# Stepwise redesign of a nanobody against a viral ankyrin repeat protein

The target is an ankyrin repeat-containing protein from Moumouvirus; the sequence shown may be one domain of it.

Target: MINEYEFKKYLVDAIRIDNINSAIELIKKHKYYNVALDTSIKENYIMLVKYLIINKYCSIDDAIIISLENLQMEIFSYLKKFVTDLKPLLNVVILNNNADSIIQIMEKIQDPYNFFY

Starting nanobody: QVQLVESGGGLVQPGGSLRLSCAASGFTFSNYAMNWYRQVPGQGLEWVTSISTEGDTLYADSVKGRFTVSRDNPKSTVSLQMNSLKPEDTGVYYCMAEDVRYSNSEHWGQGTQVTVSS

The two are predicted to dock like this:
Amino acid sequence: MINEYEFKKYLVDAIRIDNINSAIELIKKHKYYNVALDTSIKENYIMLVKYLIINKYCSIDDAIIISLENLQMEIFSYLKKFVTDLKPLLNVVILNNNADSIIQIMEKIQDPYNFFY
Amino acid sequence: QVQLVESGGGLVQPGGSLRLSCAASGFTFSNYAMNWYRQVPGQGLEWVTSISTEGDTLYADSVKGRFTVSRDNPKSTVSLQMNSLKPEDTGVYYCMAEDVRYSNSEHWGQGTQVTVSS
């Protein structure tokens, strides 16, 4: 049995060589779903985010917050289709982040493809 | 050749029911999550529901409690039972298959028209 730190290390390795099948087998075996979600979003590995969400292993709300906080706008764009009201989630982001980060996040929501702000 | 063919659309009164079906061929159906989208005239596609390879379901808030998605892996079909239909449910309904393990794995059907009108 491996711990969450070792699991994250092996998961990052699988993600970085684009080995989705190994990543899924690690998740099935060890069931560290929240670590897998956070890691997948931070690595911008949308395929694994989709796997975790569609199989209901992870909260959509948590995934949206993590994606916004990490400026993963492709992942956010995918996730927002599952919710009708983003305001409560945006309020969580506002409450938990500094002003510079909030400005950057809000600018990306309005113009997700503009990297020159 | 990958194909997805929707059927079961039609004209129905408000409060009525329809059952849509999507027949799949040309890929390993059990590896694909199945989705229903709808197109309201003059607007973009709206996600309606998804069913995972394991049978877990997600629904848009606008259809929760009224729509039920199901899949039959031996028959390579996904179905959408639509109850308590409203005029705002009117649109072209598309099924979409996606293997979430791969980018650009989406396969789309041609759509079936659902019209809810008194």
């Amino acid at each position: 049995m491996i711990n969450e730190y070792e699991f994250k290390k092996y998961l990052v390795d699988a993600i970085r060589i684009d080995n989705i099948n190994s990543a899924i087998e690690l998740i099935k075996k060890h069931k560290y779903y929240n670590v897998a979600l956070d890691t997948s979003i931070k690595e911008n590995y949308i395929m694994l985010v989709k796997y975790l969400i569609i199989n209901k292993y992870c909260s959509i709300d948590d995934a949206i917050i993590i994606s916004l906080e990490n400026l993963q706008m492709e992942i956010f764009s995918y996730l927002k289709k599952f919710v009708t009201d983003l305001k409560p989630l945006l309020n969580v982001v506002i409450l938990n982040n500094n002003a510079d980060s909030i400005i950057q996040i809000m600018e990306k929501i309005q113009d997700p493809y503009n990297f020159f702000y | 050749q990958v194909q997805l063919v929707e059927s079961g659309g039609g004209l129905v009164q408000p409060g009525g029911s329809l059952r849509l079906s999507c027949a799949a061929s040309g890929f390993t159906f059990s590896n694909y999550a199945m989705n229903w989208y709808r197109q309201v005239p003059g607007q973009g596609l709206e996600w309606v529901t998804s069913i995972s390879t394991e049978g877990d379901t997600l629904y848009a808030d606008s259809v929760k409690g009224r729509f039920t998605v199901s899949r039959d892996n031996p028959k390579s079909t996904v179905s959408l039972q639509m109850n308590s239909l409203k005029p705002e449910d009117t649109g072209v309904y598309y099924c979409m298959a996606e293997d979430v393990r791969y980018s650009n794995s989406e396969h789309w059907g041609q759509g079936t028209q659902v019209t809810v009108s008194s």

Every structure and every outcome below was computed, and none was measured. Residue numbers run sequentially along each chain.

## 1. Leu58, Val100, Arg101 and Tyr102

The first step put isoleucine in place of Leu58 in CDR2 and, in CDR3, leucine in place of Val100, serine in place of Arg101 and arginine in place of Tyr102. The variant was less likely to bind, by the model, and the starting design remained the reference. There, Leu58 packed on the target's Ile54, Lys56 and Phe82, Val100 on Lys50 and Tyr51, and Arg101 on Ile20 and Ile24 with a hydrogen bond to Asn21; Tyr102 made only slight contact. The variant could not be placed reliably on the target, so its new contacts are unknown. Serine is much shorter than arginine and may have given up that reach, but four swaps came together and none can be singled out.

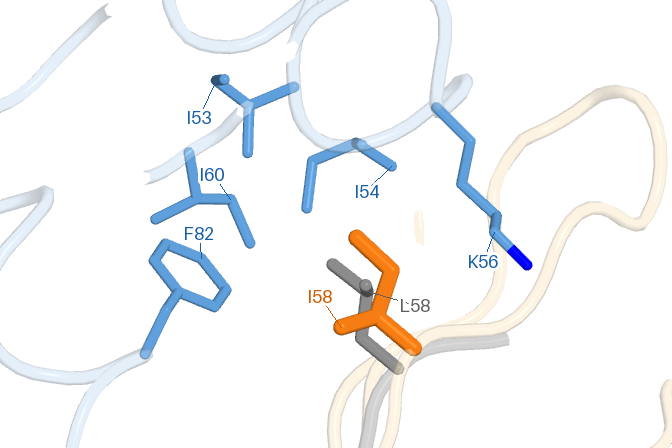
Close-up of isoleucine in place of Leu58, with the old side chain in gray, the new one in orange and target residues Ile53, Ile54, Lys56, Ile60 and Phe82 in blue. In every panel, a dashed line is a polar contact in that particular model; the description keeps to bonds found in a majority of the models.

## 2. Asp56 and Thr57

This step put serine in place of Asp56 and asparagine in place of Thr57, neighbors in CDR2. The pair was predicted to be helpful, and it became the new reference. Asp56 had packed on the target's Asn55 and Lys56, while Thr57 had made little contact. Afterwards the Ser56 side chain hydrogen-bonded to the backbone of Asn55, and the binder's own backbone at Asn57 hydrogen-bonded to Lys56. The unchanged Glu54 gained a hydrogen bond to Tyr51 and packed on Tyr51 and Asn55. A small, neutral, polar side chain at 56 probably suits this polar stretch, though the two swaps were not separated.

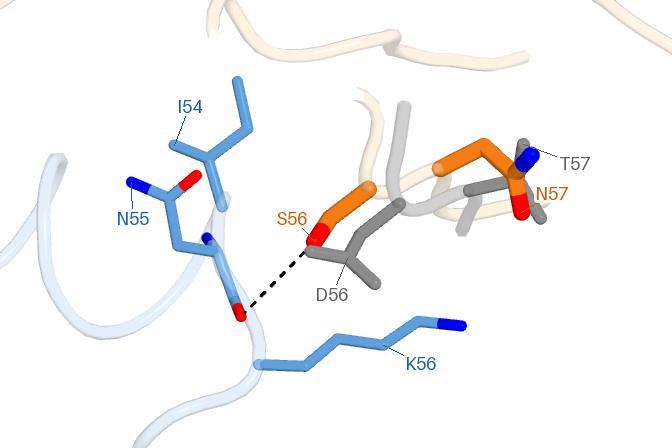
Close-up of serine in place of Asp56 and asparagine in place of Thr57, with target residues Ile54, Asn55 and Lys56.

## 3. Asn57, Leu58, Val100 and Tyr102

Here serine took the place of Asn57, isoleucine that of Leu58, leucine that of Val100 and arginine that of Tyr102. The variant ranked lower in the predictions, and the reference stood. The whole modelled pose shifted. Position 58 moved from the target's Ile53, Ile54 and Lys56 to Ile20, Ile24, Met47 and Tyr51, and Leu100 packed on Ile46, Met47, Lys50 and Tyr78. The backbone hydrogen bond at 57 disappeared, as did Glu54's salt bridge with Lys28 and its hydrogen bond to Tyr51. The new greasy contacts apparently did not repay those polar losses, but the swaps cannot be ranked against one another.

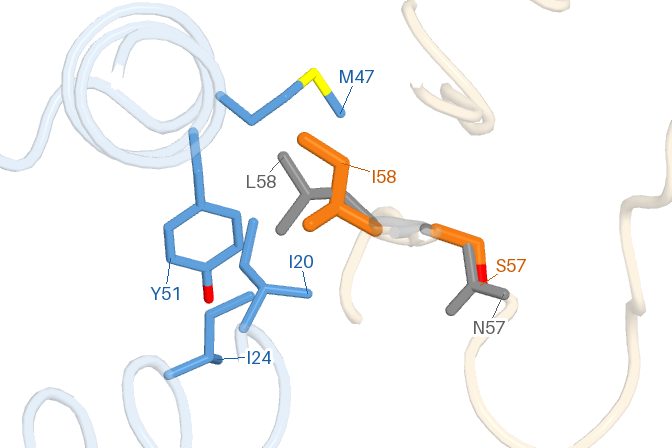
Close-up of isoleucine in place of Leu58 and serine in place of Asn57, the old binder laid onto the new pose, with target residues Ile20, Ile24, Met47 and Tyr51.

## 4. Ala33

In CDR1, tyrosine was put in place of Ala33. By the model, this single swap made binding less likely, and the reference was kept. Ala33 had only grazed the target's Ile54. Tyr33 packed on it and hydrogen-bonded to Asn55, which looks like a gain taken alone. Around it, however, Ser52 stopped packing on Ile54, and Glu54 lost both its hydrogen bond to Tyr51 and its packing there. The likely reason is size: a bulky aromatic ring seems to have disturbed neighbors that were already well placed.

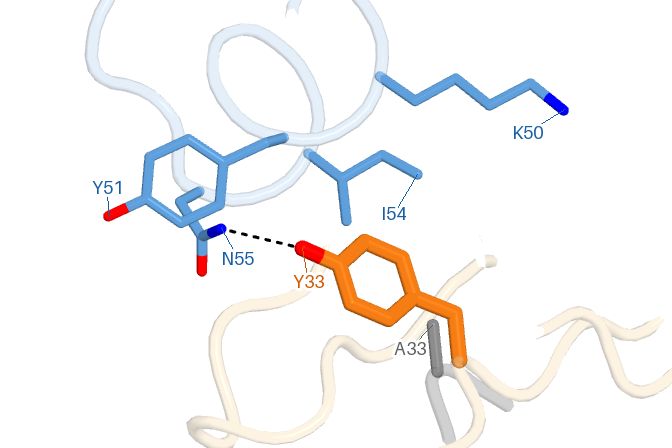
Close-up of tyrosine in place of Ala33, with target residues Lys50, Tyr51, Ile54 and Asn55.

## 5. Ser52, Glu54, Ser56 and Arg101

Leucine replaced Ser52, tyrosine replaced Glu54 and alanine replaced Ser56, all in CDR2, while tyrosine replaced Arg101 in CDR3. Together they were predicted to be strongly harmful, and the reference did not change. It had Ser52 packing on the target's Ile54 and hydrogen-bonding to Asn55, and Ser56 bonding to the backbone of Asn55. Glu54 formed a salt bridge with Lys28 and hydrogen bonds to Tyr51 and Tyr57. No dependable pose emerged for the variant. Tyrosine has no negative charge to offer Lys28, which may have been part of the cost, but the four effects remain entangled.

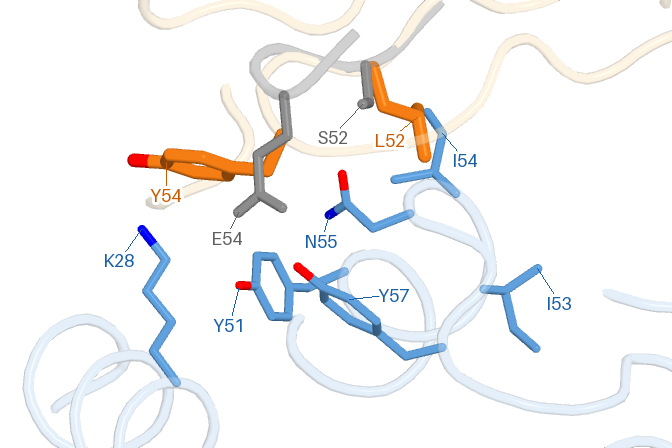
Close-up of tyrosine in place of Glu54 and leucine in place of Ser52, the variant laid onto the earlier design's pose, with target residues Lys28, Tyr51, Ile53, Ile54, Asn55 and Tyr57.

## 6. Val100

This step made one swap in CDR3, alanine in place of Val100. The variant ranked far lower in the predictions, so the reference carried on. Val100 had packed on the target's Lys50 and Tyr51. With alanine, the model no longer settled on a trustworthy placement, so there are no new contacts to compare. Alanine covers less nonpolar surface than valine, and that lost bulk is a plausible cause.

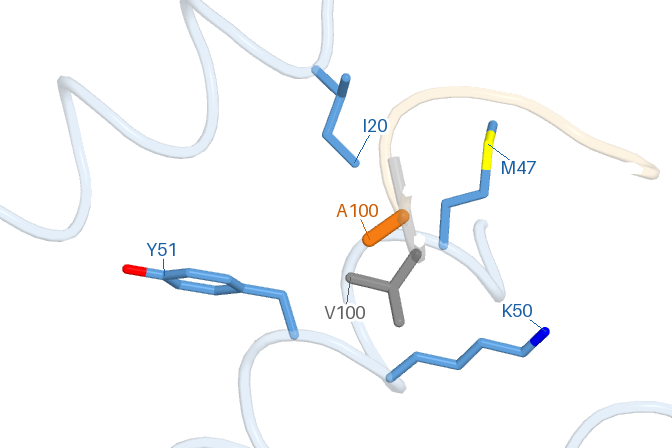
Close-up of alanine in place of Val100, with target residues Ile20, Met47, Lys50 and Tyr51.

## 7. Leu58, Arg101, Tyr102 and Ser103

Proline was put in place of both Leu58 and Arg101, leucine in place of Tyr102 and glycine in place of Ser103. Binding became much less likely, by the model, and the reference was retained. Before the change, Leu58 packed on the target's Ile53, Ile54 and Lys56, and Arg101 reached Ile20, Ile24 and Asn21; Tyr102 and Ser103 contributed little. The variant's pose was too uncertain to read. Proline is rigid and may have reshaped both loops, though the set cannot show which swap mattered most.

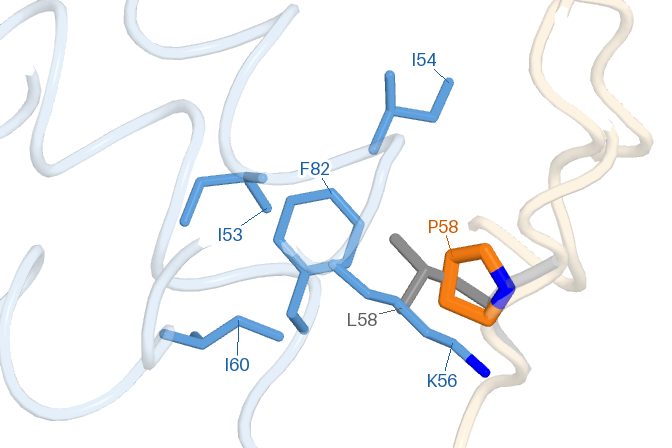
Close-up of proline in place of Leu58, the variant laid onto the earlier design's pose, with target residues Ile53, Ile54, Lys56, Ile60 and Phe82.

## 8. Ala33 again

Position 33 in CDR1 was revisited with valine in place of Ala33. The swap was predicted to be helpful, and the valine variant became the reference. Where Ala33 had only brushed the target's Ile54, Val33 packed on it. The modelled salt bridge between the binder's Glu98 and the target's Lys50 was lost, yet the ranking still rose. Valine probably adds enough nonpolar surface to cover Ile54 without the bulk that tyrosine brought to the same spot.

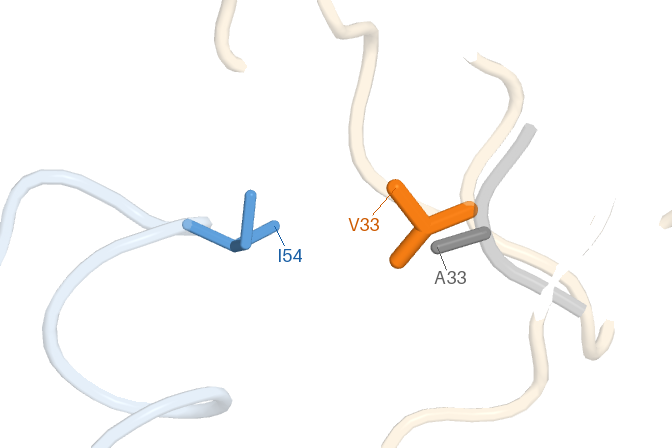
Close-up of valine in place of Ala33, with target residue Ile54.

## 9. Arg101

In CDR3, phenylalanine was put in place of Arg101. The design was less likely to bind, by the model, and the reference stayed put. Phe101 still packed on the target's Ile20 and Ile24 but gave up the hydrogen bond to Asn21. Elsewhere, Glu98 regained its salt bridge with Lys50 and Asn104 hydrogen-bonded to the same lysine, while Glu54 stopped packing on Asn55 and Ser56 on Lys56. Against this background, losing arginine's polar contact may have outweighed the aromatic ring's fit to the isoleucines.

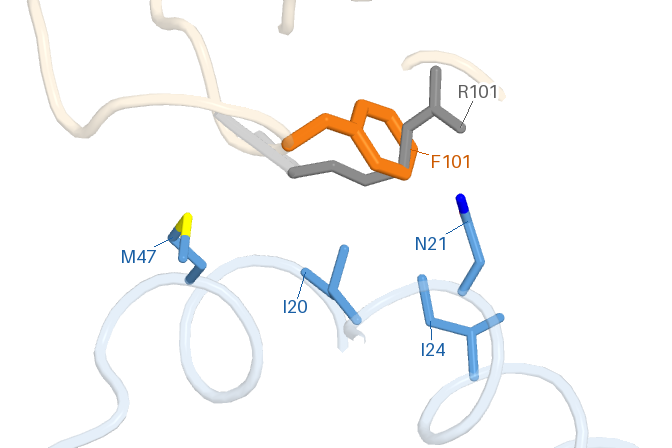
Close-up of phenylalanine in place of Arg101, with target residues Ile20, Asn21, Ile24 and Met47.

## 10. Arg101 and Ser103

Phenylalanine again took the place of Arg101, now joined by glutamate in place of Ser103. The pair was predicted to be harmful, leaving the reference as it was. Phe101 packed on the target's Ile20, Asn21 and Ile24, and Glu103 packed on Met47, where Ser103 had made no steady contact. The Glu98 salt bridge with Lys50 returned, but Ser52 no longer packed on Ile54. As in the previous step, the hydrogen bond from position 101 to Asn21 was missing, which may be why the added contacts were not enough.

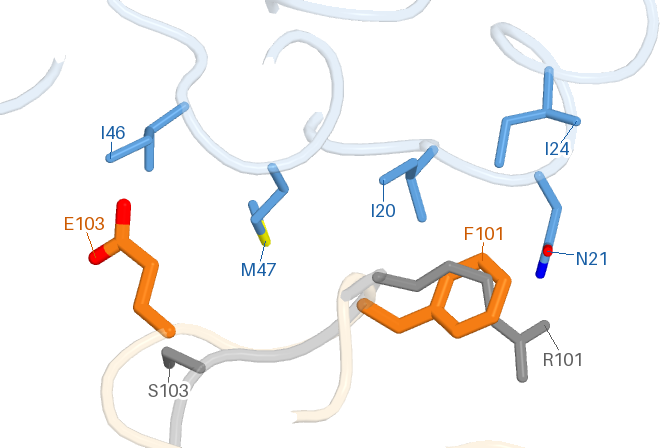
Close-up of phenylalanine in place of Arg101 and glutamate in place of Ser103, with target residues Ile20, Asn21, Ile24, Ile46 and Met47.

## 11. Ser52 and Asn57

Two CDR2 positions changed: arginine in place of Ser52 and valine in place of Asn57. The double variant ranked far lower by prediction, and the reference held. In it, Ser52 packed on the target's Ile54 and hydrogen-bonded to Asn55, while the backbone at Asn57 bonded to Lys56. The variant gave no pose firm enough to interpret. Arginine is long and charged, a doubtful replacement for a small residue resting against an isoleucine, but the contribution of Val57 is unknown.

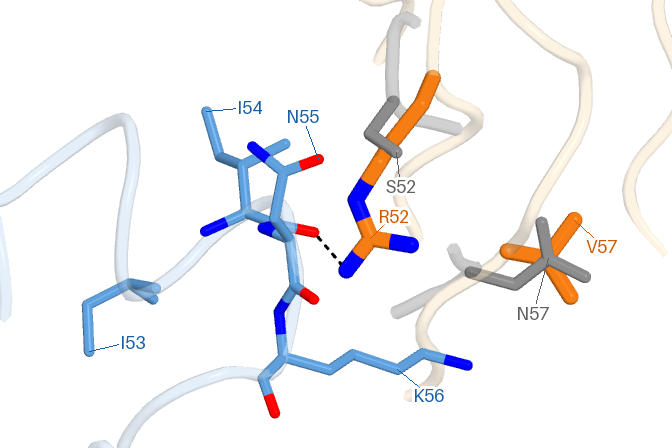
Close-up of arginine in place of Ser52 and valine in place of Asn57, with target residues Ile53, Ile54, Asn55 and Lys56.

## 12. Asn57 and Leu58

Methionine was put in place of Asn57 and phenylalanine in place of Leu58. The two swaps were predicted to be very harmful, and the reference was unchanged. Locally little seemed wrong: the backbone hydrogen bond from position 57 to the target's Lys56 survived, and Phe58 kept Leu58's contacts with Ile54, Lys56 and Phe82 while adding Ile60. The losses lay nearby, where Ser52 dropped its hydrogen bond to Asn55 and Glu54 its bond to Tyr51 and packing on Asn55. The larger side chains may have pushed those polar partners out of place.

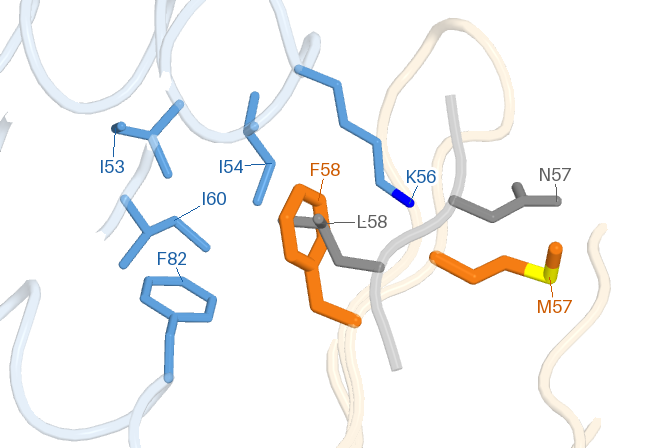
Close-up of phenylalanine in place of Leu58 and methionine in place of Asn57, with target residues Ile53, Ile54, Lys56, Ile60 and Phe82.

## 13. Ser52, Ser56, Asn57 and Leu58

Four CDR2 swaps came together: proline in place of Ser52, arginine in place of Ser56, glycine in place of Asn57 and histidine in place of Leu58. Binding was much less likely, by the model, and the reference remained. All four original residues had touched the target's segment from Ile54 to Lys56, and Leu58 had also packed on Phe82. No reliable placement was found for the variant. Arginine at 56 would bring positive charge toward Lys56, a possible source of repulsion, but the damage cannot be divided among the four.

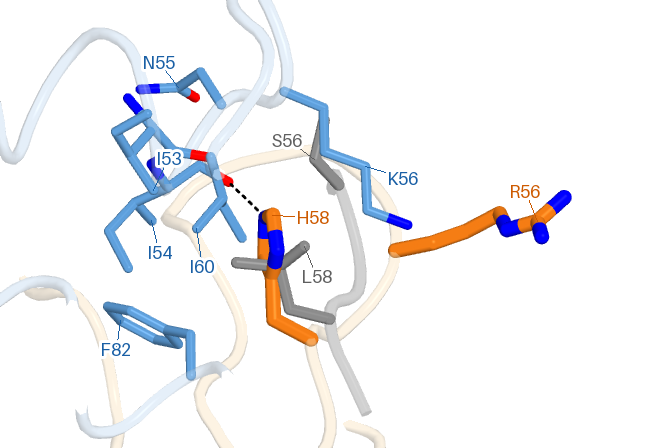
Close-up of histidine in place of Leu58 and arginine in place of Ser56, with target residues Ile53, Ile54, Asn55, Lys56, Ile60 and Phe82.

## 14. Ser50 and Arg101

This step put aspartate in place of Ser50 in CDR2 and threonine in place of Arg101 in CDR3. The pair ranked far lower in the predictions and the reference was not replaced. Ser50 had packed on the target's Ile54, and Arg101 on Ile20 and Ile24 with its hydrogen bond to Asn21. The model could not place the variant with confidence. Setting a negative charge against nonpolar Ile54 is probably unfavorable, and threonine is shorter than arginine; which swap did more harm is open.

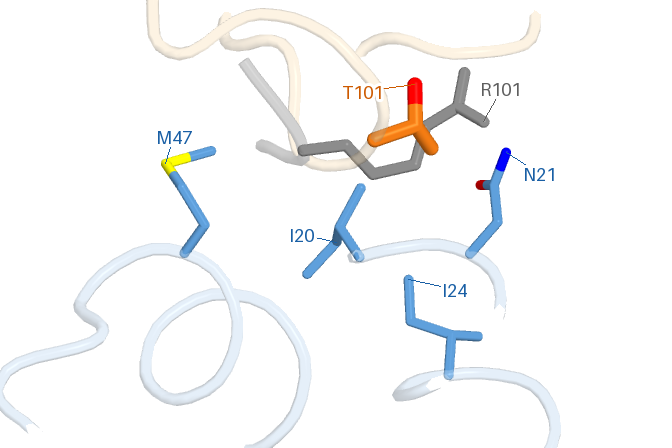
Close-up of threonine in place of Arg101, with target residues Ile20, Asn21, Ile24 and Met47.

## 15. Val100 again

Alanine in place of Val100 was tried once more, this time alongside Val33. It was again predicted to be strongly harmful, and the reference persisted. This pose could be read: Ala100 still packed on the target's Lys50, Glu98 regained its salt bridge with that lysine, and Ser56 shifted its hydrogen bond from the backbone of Asn55 to that of Ile54 while losing its packing on Lys56. These modest changes do not explain so large a drop.

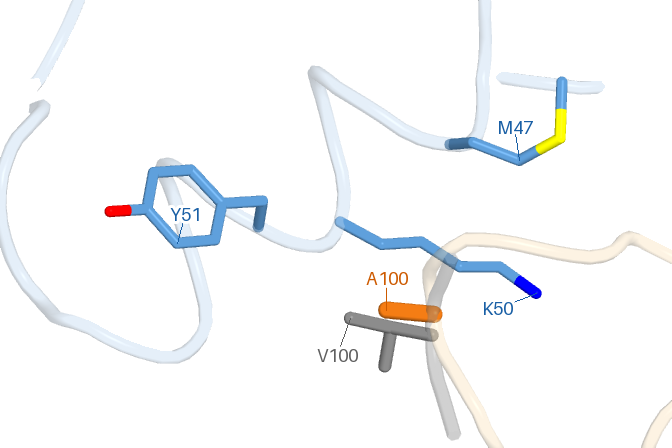
Close-up of alanine in place of Val100, with target residues Met47, Lys50 and Tyr51.

## 16. Glu54, Asn57, Val100 and Tyr102

Aspartate replaced Glu54, glycine replaced Asn57, methionine replaced Val100 and isoleucine replaced Tyr102. As a set they were predicted to be highly detrimental, and the reference was kept. Asp54 barely met the target's Asn55 and lost Glu54's hydrogen bonds to Tyr51 and Tyr57. Met100 added packing on Ile54, and the backbone bond from 57 to Lys56 survived, but Ser52 lost its contacts with Ile54 and Asn55. Aspartate carries the same charge as glutamate on a shorter side chain, so reduced reach is a reasonable partial explanation.

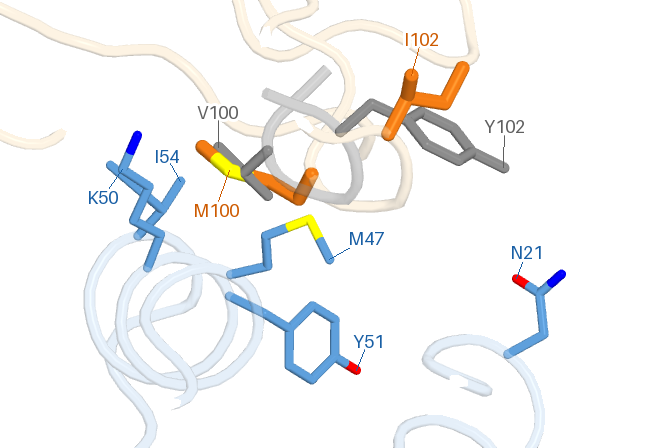
Close-up of methionine in place of Val100 and isoleucine in place of Tyr102, with target residues Asn21, Met47, Lys50, Tyr51 and Ile54.

## 17. Asp99, Val100, Arg101 and Ser103

Four CDR3 swaps were combined: asparagine in place of Asp99, alanine in place of Val100, phenylalanine in place of Arg101 and glutamate in place of Ser103. This variant was more likely to bind, by the model, and became the reference. Phe101 packed on the target's Ile20 and Ile24, Glu103 packed on Ile46 and Met47 despite lying near the like-charged Glu74, and Glu98 formed its salt bridge with Lys50. Asn99 and Ala100 touched the target only lightly. Alanine's smaller size may have made room for the phenylalanine, but the contacts do not settle why this group succeeded where some of its members had failed.

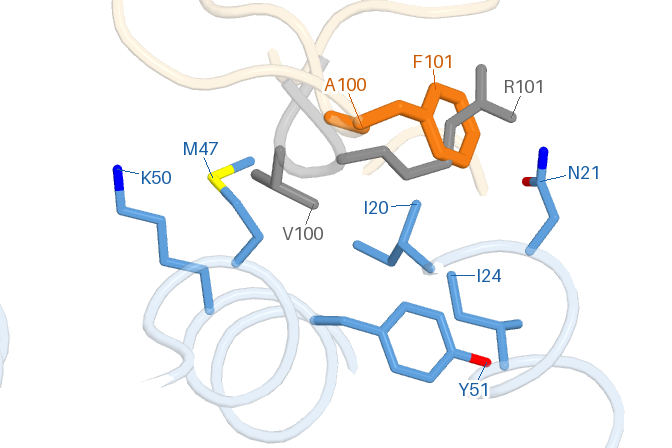
Close-up of phenylalanine in place of Arg101 and alanine in place of Val100, with target residues Ile20, Asn21, Ile24, Met47, Lys50 and Tyr51.

## 18. Tyr102 and Asn104

Arginine was put in place of Tyr102 and glycine in place of Asn104. The pair was predicted to be harmless, with essentially no change in rank, and the reference was not updated. Arg102 grazed the target's Met47 much as Tyr102 had, and position 104 made no steady contact before or after. Only Glu103's packing on Ile46 was lost. With so little contact at either position, a neutral result is unsurprising.

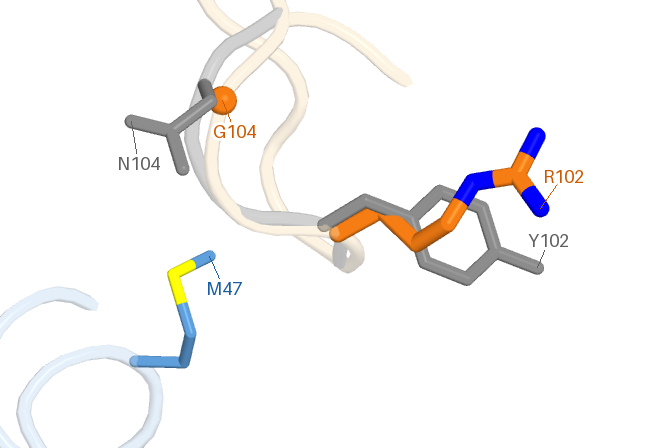
Close-up of arginine in place of Tyr102 and glycine in place of Asn104, with target residue Met47.

## The best design and what the target wants

The best design was the reference set in step 17, predicted to be far better than the starting nanobody. It carries Val33, Ser56, Asn57, Asn99, Ala100, Phe101 and Glu103.

Final design: QVQLVESGGGLVQPGGSLRLSCAASGFTFSNYVMNWYRQVPGQGLEWVTSISTEGSNLYADSVKGRFTVSRDNPKSTVSLQMNSLKPEDTGVYYCMAENAFYENSEHWGQGTQVTVSS

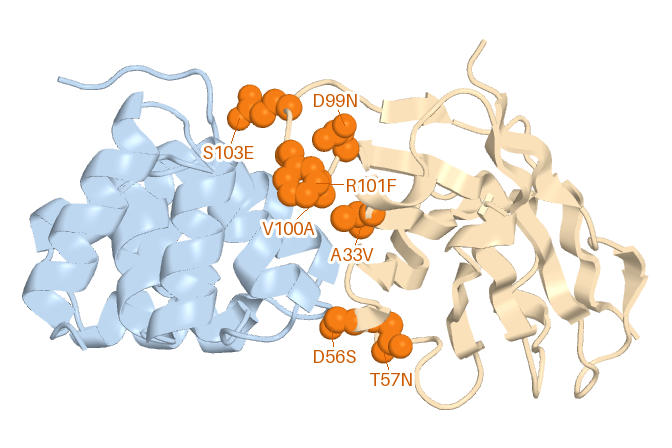
The whole final complex, with the target in pale blue, the binder in pale orange and the side chains that differ from the start as orange spheres.

The predictions favor a CDR2 that meets the target's stretch from Ile53 to Lys56 with small polar residues and one greasy anchor. Ser50 and Ser52 sit against Ile54, and every set that replaced either fell sharply. Ser56 and Asn57 arrived together in a helpful pair, and later sets that altered them ranked lower. Leu58 is the anchor, reaching Ile53, Ile54, Lys56 and Phe82; isoleucine, proline, phenylalanine and histidine all appeared there in losing sets, though never alone.

Glutamate is favored at 54, where it has both the charge for Lys28 and the reach for Tyr51 and Tyr57. Tyrosine and aspartate there came only in sets that fared badly. At 33, the clearest single-swap evidence favors a compact nonpolar residue: valine helped, while tyrosine hurt.

CDR3 is best treated as a unit. Phe101 covers Ile20 and Ile24, Glu103 reaches Ile46 and Met47, and Glu98 can pair with Lys50. Yet Phe101 alone, Phe101 with Glu103, and Ala100 alone all lowered the ranking, so these swaps are favored only in the full combination with Asn99. Positions 102 and 104 appear tolerant, at least for the one pair tested in that setting.

The framework contacts of Tyr37 and Trp47 with Lys81, of Trp47 with Phe82 and of Asp61 with Thr84 were never altered, so keeping them is the cautious choice. The predictions advise against bulk at 33 and against breaking up the small polar residues of CDR2. Proline in either loop, and added charge at 50 or 52, appeared only in sets that ranked far lower.